# Editing a minibinder against a DUF695 domain-containing protein

The target is a DUF695 domain-containing protein from Sphingomonadales.

Target sequence: MGLHGPSLSRYRSGMPSSADRALYSNLVIIRWQYADANAGALPDDDTLERMTEFEDAVLEAADHEKYWGSGVAVLTENGVREWRFYTPDTSEFMDNFNRVLADKDAYPIDFQVFDDPEWIALAELQSAQSDGDGDDEDI

Starting binder: MKEIEFELPKDDRFRVKYVEVGGRIILEIYDVETDTTYVFIASSKNKRKALQEAYEYFEKEVLR

A model of the two together, with the target as the first chain:
């Protein structure tokens, strides 16, 4: 119930094969707290600019190179923005993540890692949208 | 049919729908080119303002 302010999410709509999911079995969540929980605001322009710089560097490299990480979602609410990746190897993820950001200022981020070989976390994001109330008009 | 037409292309790239859950207005945008779903839960309960708010964030995050 942390939905007093606006919320912004994006995620991949498709799902890779079960073999690819089993290979990229580690879920890495990167969190940037930009405001107090329940502050009810999305990032301000200055914060968004820094987040965009971070995001462009990391997601473009991960998407292009693929072997160390696959970005699947970005979630923003309750004063926190999260970037979610799946990776075959957490240590290799961190090595490449640090390489990509080596010449940039430090960002205020934290990491959390889970074992998710079936990509359940992404599937939950995808299924939450299919459960809308259904009364409202499409465009 | 809608109060506000977004400036999104009306071709087949973006598929947009609007839903209301728990009194909150939710905009879902599917981008066919990137196979990505965007979900915006608006702060305003006014449909017009909620759609304008969602477009603002979509422009900043997607069309930048």
């Amino acid at each position: 119930m942390g939905l007093h302010g606006p919320s912004l999410s994006r995620y991949r709509s498709g799902m890779p094969s079960s073999a690819d999911r089993a290979l990229y079995s580690n879920l890495v969540i990167i969190r940037w707290q930009y405001a107090d929980a329940n502050a009810g605001a999305l990032p301000d322009d200055d914060t968004l600019e820094r987040m965009t710089e971070f995001e462009d560097a990391v997601l473009e490299a991960a998407d292009h190179e693929k072997y160390w990480g696959s970005g699947v979602a970005v979630l923003t609410e309750n004063g926190v923005r999260e970037w979610r990746f799946y990776t075959p190897d957490t240590s290799e993820f961190m090595d490449n993540f640090n390489r990509v950001l080596a010449d940039k200022d430090a960002y205020p981020i934290d990491f959390q890692v889970f074992d998710d070989p079936e990509w359940i976390a992404l599937a939950e994001l995808q299924s939450a949208q299919s459960d809308g109330d259904g009364d409202d008009e499409d465009i | 049919m809608k109060e506000i037409e977004f400036e999104l292309p009306k071709d087949d790239r973006f598929r947009v729908k609007y839903v209301e859950v728990g009194g909150r207005i939710i905009l879902e945008i599917y981008d066919v080119e990137t196979d990505t779903t965007y979900v915006f839960i608006a702060s305003s309960k006014n449909k017009r303002k909620a759609l304008q708010e969602a477009y603002e964030y979509f422009e900043k995050e997607v069309l930048r």

Every structure and binding outcome here comes from computation rather than measurement.

## Step 1: Y18F, E61K

Binder Y18 grazes target E137, while E61, on the binder's helix, rests against target L8 and forms a salt bridge with R81. Set against the starting design, the variant has far inferior predicted binding. K61 reaches target L48 and T52 but brings a positive charge near R81, a likely source of repulsion. The start remains the working design.

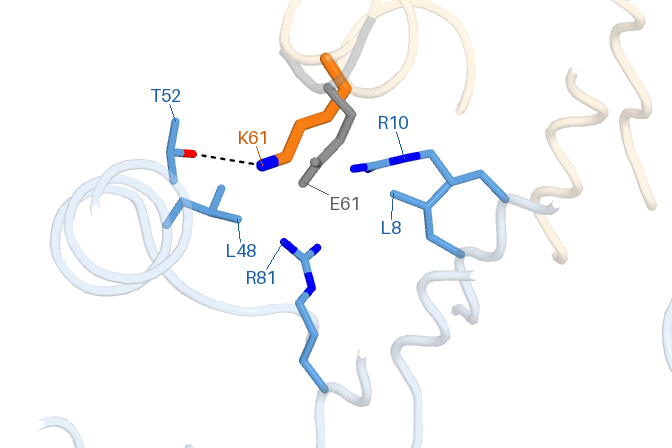
E61K beside target L8, R10, L48, T52 and R81, with the old side chain gray, the new one orange and target residues blue. Dashes in these pictures mark polar contacts in a single prediction; the text follows the consensus of the predictions, so the two can differ.

## Step 2: K2I, D12A, V16I, Y18M

Binder K2 leans on target E137 and Y18 grazes it; D12 and V16 make no lasting contact. Once these edits are in, predicted affinity is about unchanged. None of the new residues holds the target, suggesting that the E137 contacts are dispensable. The edits are dropped.

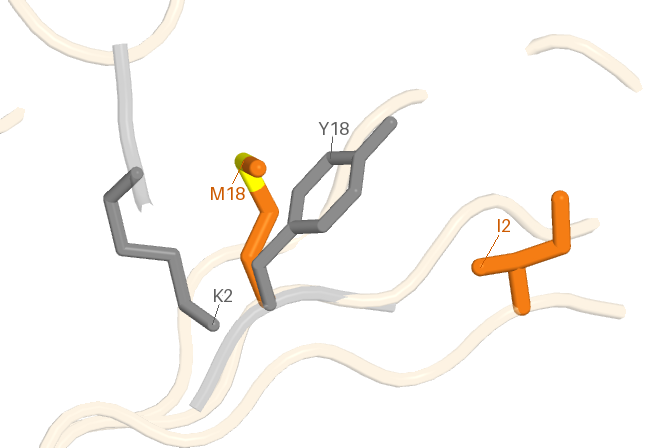
K2I and Y18M, with the old binder overlaid on the new pose and no target residue near enough to draw.

## Step 3: Y18A, E20Q, Y38E, F40L

On the binder's third strand, Y38 lies against target R10 and F40 against target L8; Y18 and E20 touch little or nothing. The variant is predicted to be a weaker binder and is set aside. Both strand contacts survive, and E38 even adds a salt bridge to target R10. The aromatic rings may offer packing that a charge pair cannot replace.

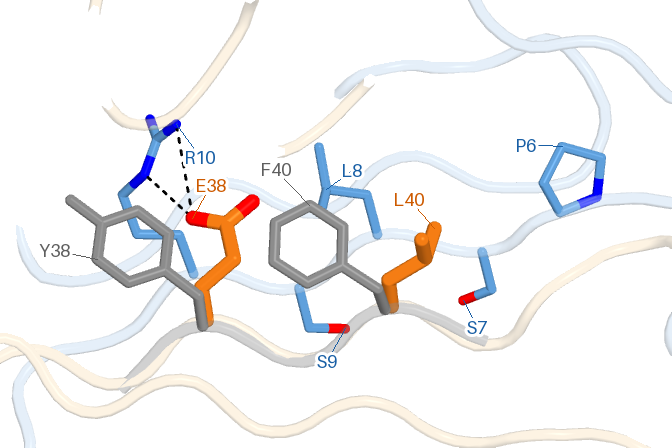
F40L and Y38E beside target P6 through R10.

## Step 4: V16A, E20N, V39F, R64H

Binder V39 pairs its backbone with target S9 and nestles against Y11 and Q129. Binder R64 meets target T52 and D56, while V16 and E20 have no steady partner. The modelled variant engages the target far less tightly than the working design and is discarded. No reliable arrangement emerges, so crowding by the bulky F39 is only a guess.

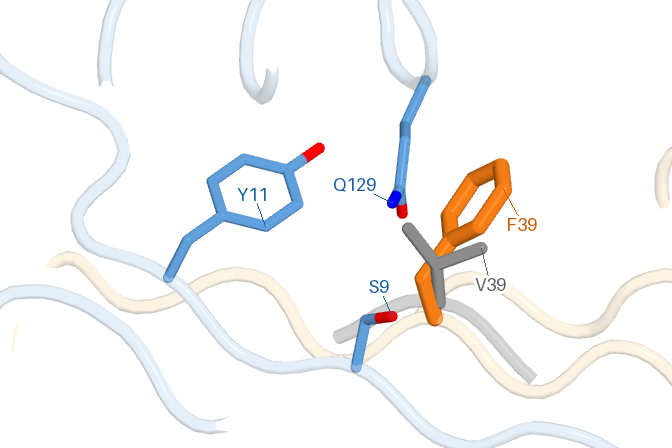
V39F with target S9, Y11 and Q129.

## Step 5: M1S, T36I

Binder M1 makes no lasting contact, and T36 sits against target R10. With these edits introduced, predicted affinity rises, and both enter the working design. S1 stays free, while I36 still meets target R10. Isoleucine probably suits the hydrocarbon stretch of arginine better than polar threonine does, though neither edit is tested alone.

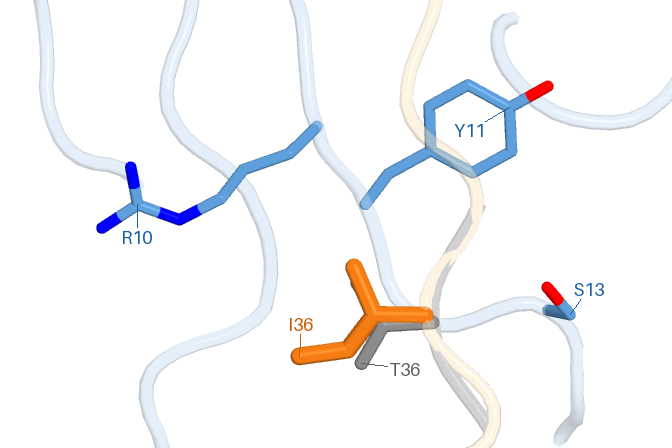
T36I with target R10, Y11 and S13.

## Step 6: F14Y, V19Y, I41V, Y57R

Binder I41 meets target S7 through backbone and packing, and Y57 rests on target L42; F14 and V19 have no steady partner. Against the working design, predicted binding proves superior, so all four edits are carried forward.

Y19 now hydrogen-bonds to the backbone of target Q129. R57 keeps target L42 and bonds to the P43 backbone, despite nearing positive R81. V41 retains its backbone pairing, and Y14 stays free. Elsewhere, binder R24 gains packing with target H4, and binder E61 gains target L48 but loses a salt bridge to R10. The new hydrogen bonds plausibly help, but the credit cannot be divided.

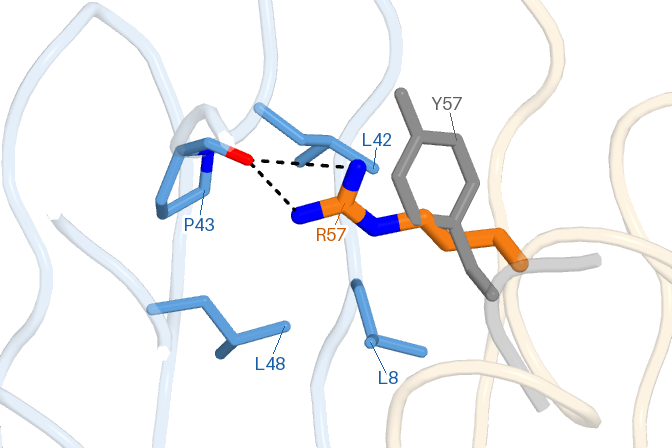
Y57R with target L8, L42, P43 and L48.

## Step 7: Y18M, V32K

Neither binder residue steadily touches the target. With both edits in place, expected affinity is about unchanged, and they are not kept. The new side chains also find no partner, which probably explains the tolerance, although binder S43 leaves target P6.

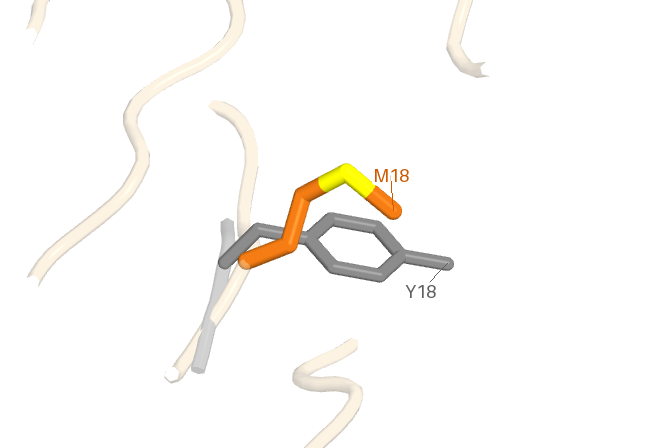
Y18M, with no target residue near enough to draw.

## Step 8: S1K, I36T, E53V, K60N

Binder I36 covers target R10, and binder K60 pairs with target D45 while lying against L48. Binder E53 grazes target P6, and S1 is free. The variant is computed to be a far weaker binder and is dropped. The binder shifts, N60 loses the lysine's contacts, and T36 only brushes the target. Losing both a salt bridge and nonpolar packing is the likely cost.

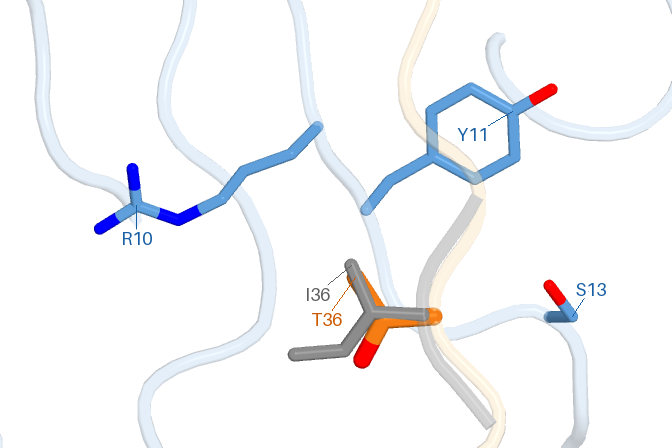
I36T with target R10, Y11 and S13.

## Step 9: R24Q, E28Q, F40K, S43N

Binder R24 bonds to the backbone of target H4 and G5, and binder E28 touches target Q129. F40 sits among target P6, L8 and L42, and S43 against target G5 and P6. The variant is predicted to engage far less tightly and is rejected. It has no dependable pose, so contacts cannot explain this, though a charged K40 would probably suit those nonpolar neighbours poorly.

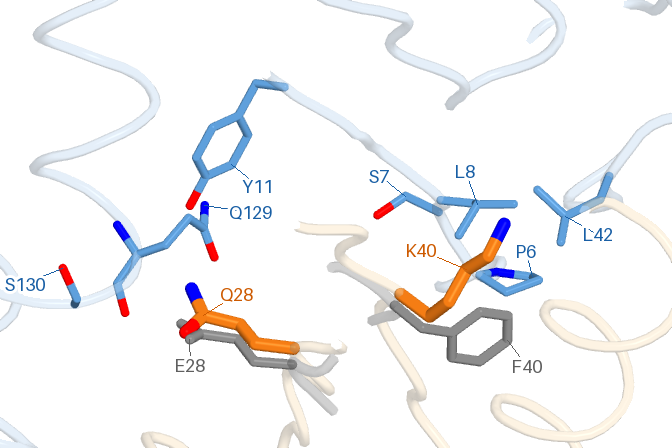
F40K and E28Q laid onto the earlier design's pose, near target P6, L8, L42 and Q129.

## Step 10: E28H, E53I

Binder E28 leans on target Q129, and E53 skims target P6. With these edits introduced, computed affinity falls, and the working design stands. H28 adds a hydrogen bond to target Q129, but the binder moves, loosening the hold of its R24 and S43 on target H4 through P6. That loss may outweigh the gain.

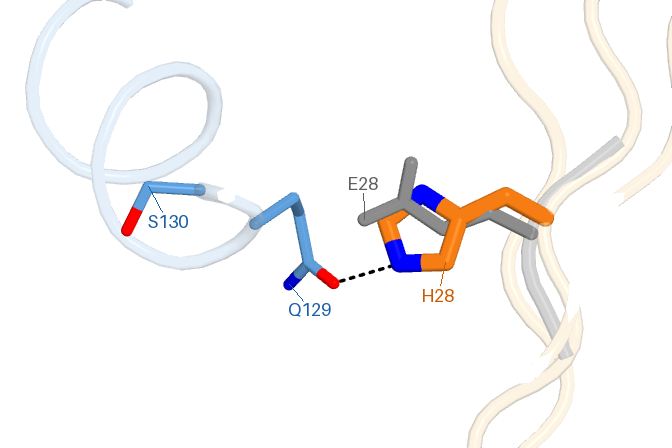
E28H with target Q129 and S130.

## Step 11: R24N, R57F, E61K, R64T

Binder R24 holds target H4 and G5, R57 holds target L42 and P43, and E61 and R64 pair with target R81 and D56, respectively. Compared with the working design, predicted binding is far inferior, and the edits are dropped. In the shifted complex, F57 lies against target L8 and L42, while N24, K61 and T64 lack steady partners. The lost salt bridges and hydrogen bonds probably matter together.

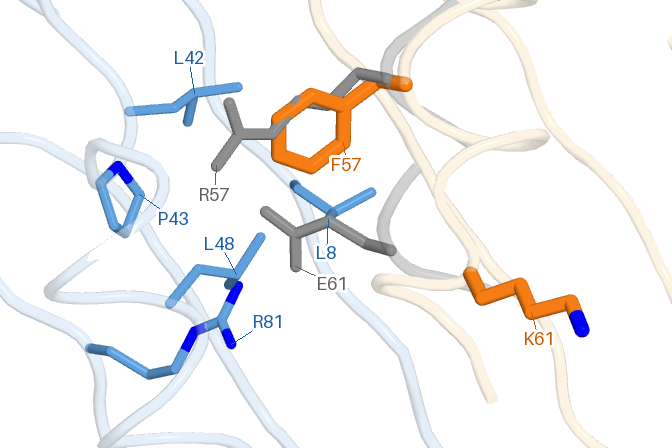
R57F and E61K with target L8, L42, P43, L48 and R81.

## Step 12: Y19T, A42F

Binder Y19 bonds to the backbone of target Q129, and A42 brushes target P6. Once both are replaced, modelled affinity is lower, so neither edit stays. T19 instead meets target D133 and G134, and F42 presses on target P6 as the binder shifts and its R24 and S43 lose contacts. Threonine may be too short for the old bond, and the new ring may displace its neighbours.

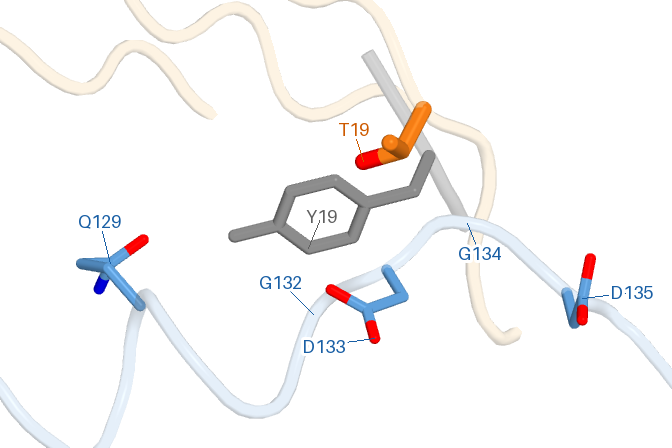
Y19T with target Q129 and G132 through D135.

## Step 13: S1Y, K2R, Y30Q, I36M

Binder Y30 rests on target S13 and I36 on target R10; S1 and K2 are now both free. The variant is expected to be a weaker binder and is set aside. M36 spreads across target R10, Y11 and R12, but Q30 scarcely reaches target S13. The lost ring or methionine's flexibility could be responsible.

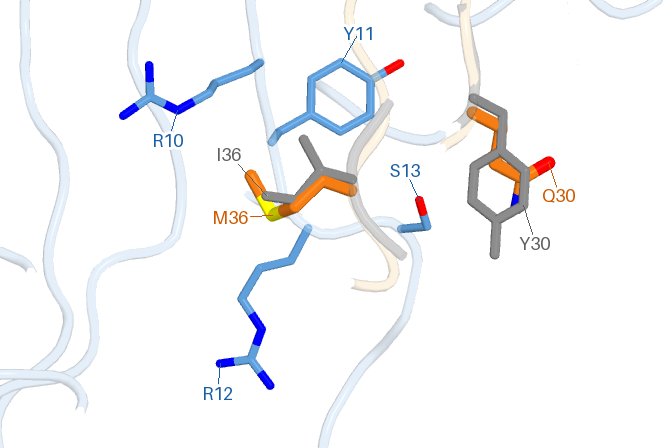
I36M and Y30Q beside target R10 through S13.

## Step 14: E28L, E61P

Binder E28 touches target Q129, while E61 lies against target L8 and L48 and pairs with R81. In the prediction, the variant engages far less tightly, and it is discarded. L28 keeps its contact, but P61 has none, and the binder shifts, breaking its R57 bond to target P43. Proline removes the charge and probably distorts the helix too.

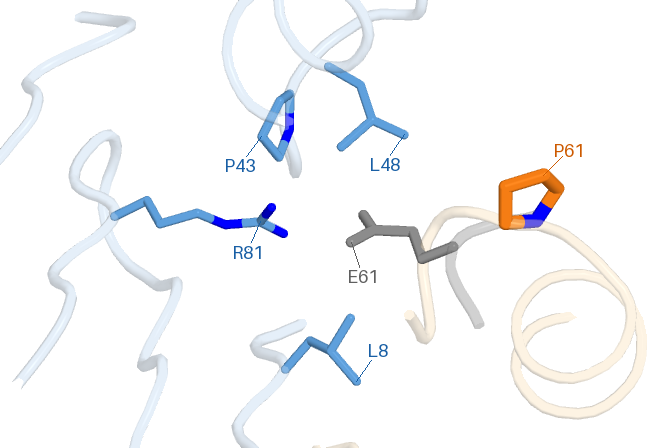
E61P with target L8, P43, L48 and R81.

## Step 15: E20K, D35S, R57I, E61W

Binder D35 bonds to target S13 and G14, R57 to target P43, and E61 to target R81; E20 is free. With these edits introduced, predicted affinity falls sharply, and none is kept. S35 loses target G14, and I57 and W61 supply packing without the old polar bonds. Nonpolar bulk appears to be a poor substitute.

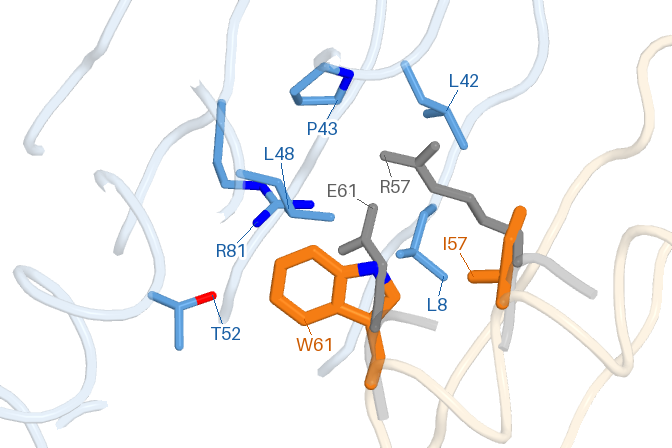
E61W and R57I with target L8, L42, P43, L48, T52 and R81.

## Step 16: V16I, S44T

Binder V16, on the first strand, and S44, in a loop, have no steady target partner. Set against the working design, the variant's predicted binding is nearly indistinguishable, and the edits are not adopted. Both new residues remain free, probably leaving the interface undisturbed.

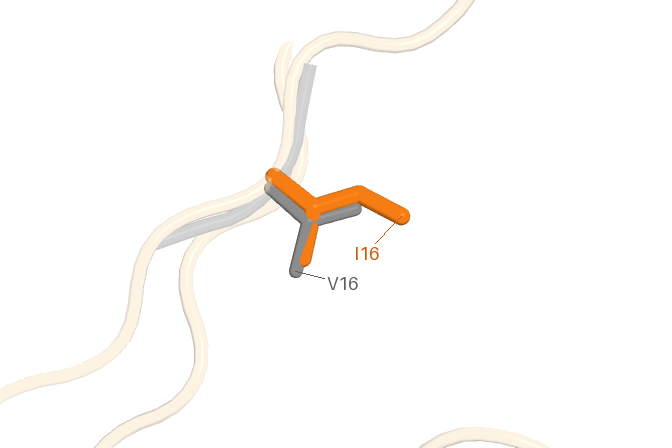
V16I, with no target residue near enough to draw.

## The resulting design

The best design carries M1S, F14Y, V19Y, T36I, I41V and Y57R. It is predicted to bind far better than the start, with a confidently modelled interface.

Final binder: SKEIEFELPKDDRYRVKYYEVGGRIILEIYDVETDITYVFVASSKNKRKALQEAYERFEKEVLR

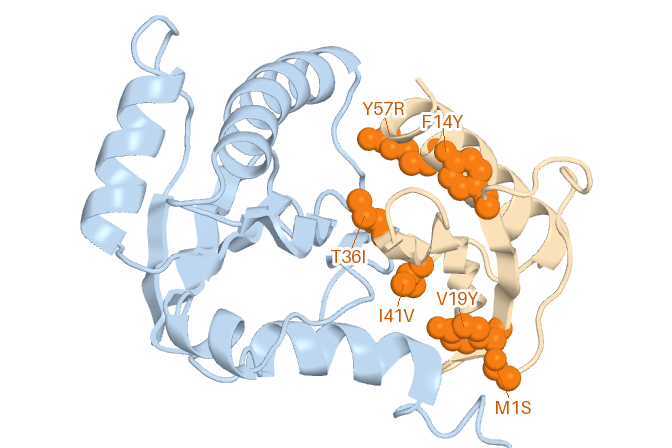
The final complex, with the target pale blue, the binder pale orange and side chains that differ from the start as orange spheres.

## What this target wants

Because edits come in groups, these preferences are inferences. The predictions favor a binder strand whose residues 35, 37, 39 and 41 pair backbones with target S13, Y11, S9 and S7. Along it, they favor aspartate at 35, isoleucine at 36 and tyrosine at 38 beside target R10, compact valine at 39, and phenylalanine at 40 among target P6, L8 and L42.

On the binder's helix, they favor complementary charges: K60 for target D45, R64 for target D56, and especially E61 for target R81, since every variant replacing it fares far worse. Long hydrogen-bond donors at binder Y19, R24 and R57 reach the target's backbone, and binder Y30 covers target S13.

The predictions disfavor charge at binder position 40, bulk at 39 or 42, proline in the helix, and trading polar bonds for nonpolar packing. Variants edited only away from the main interface change little.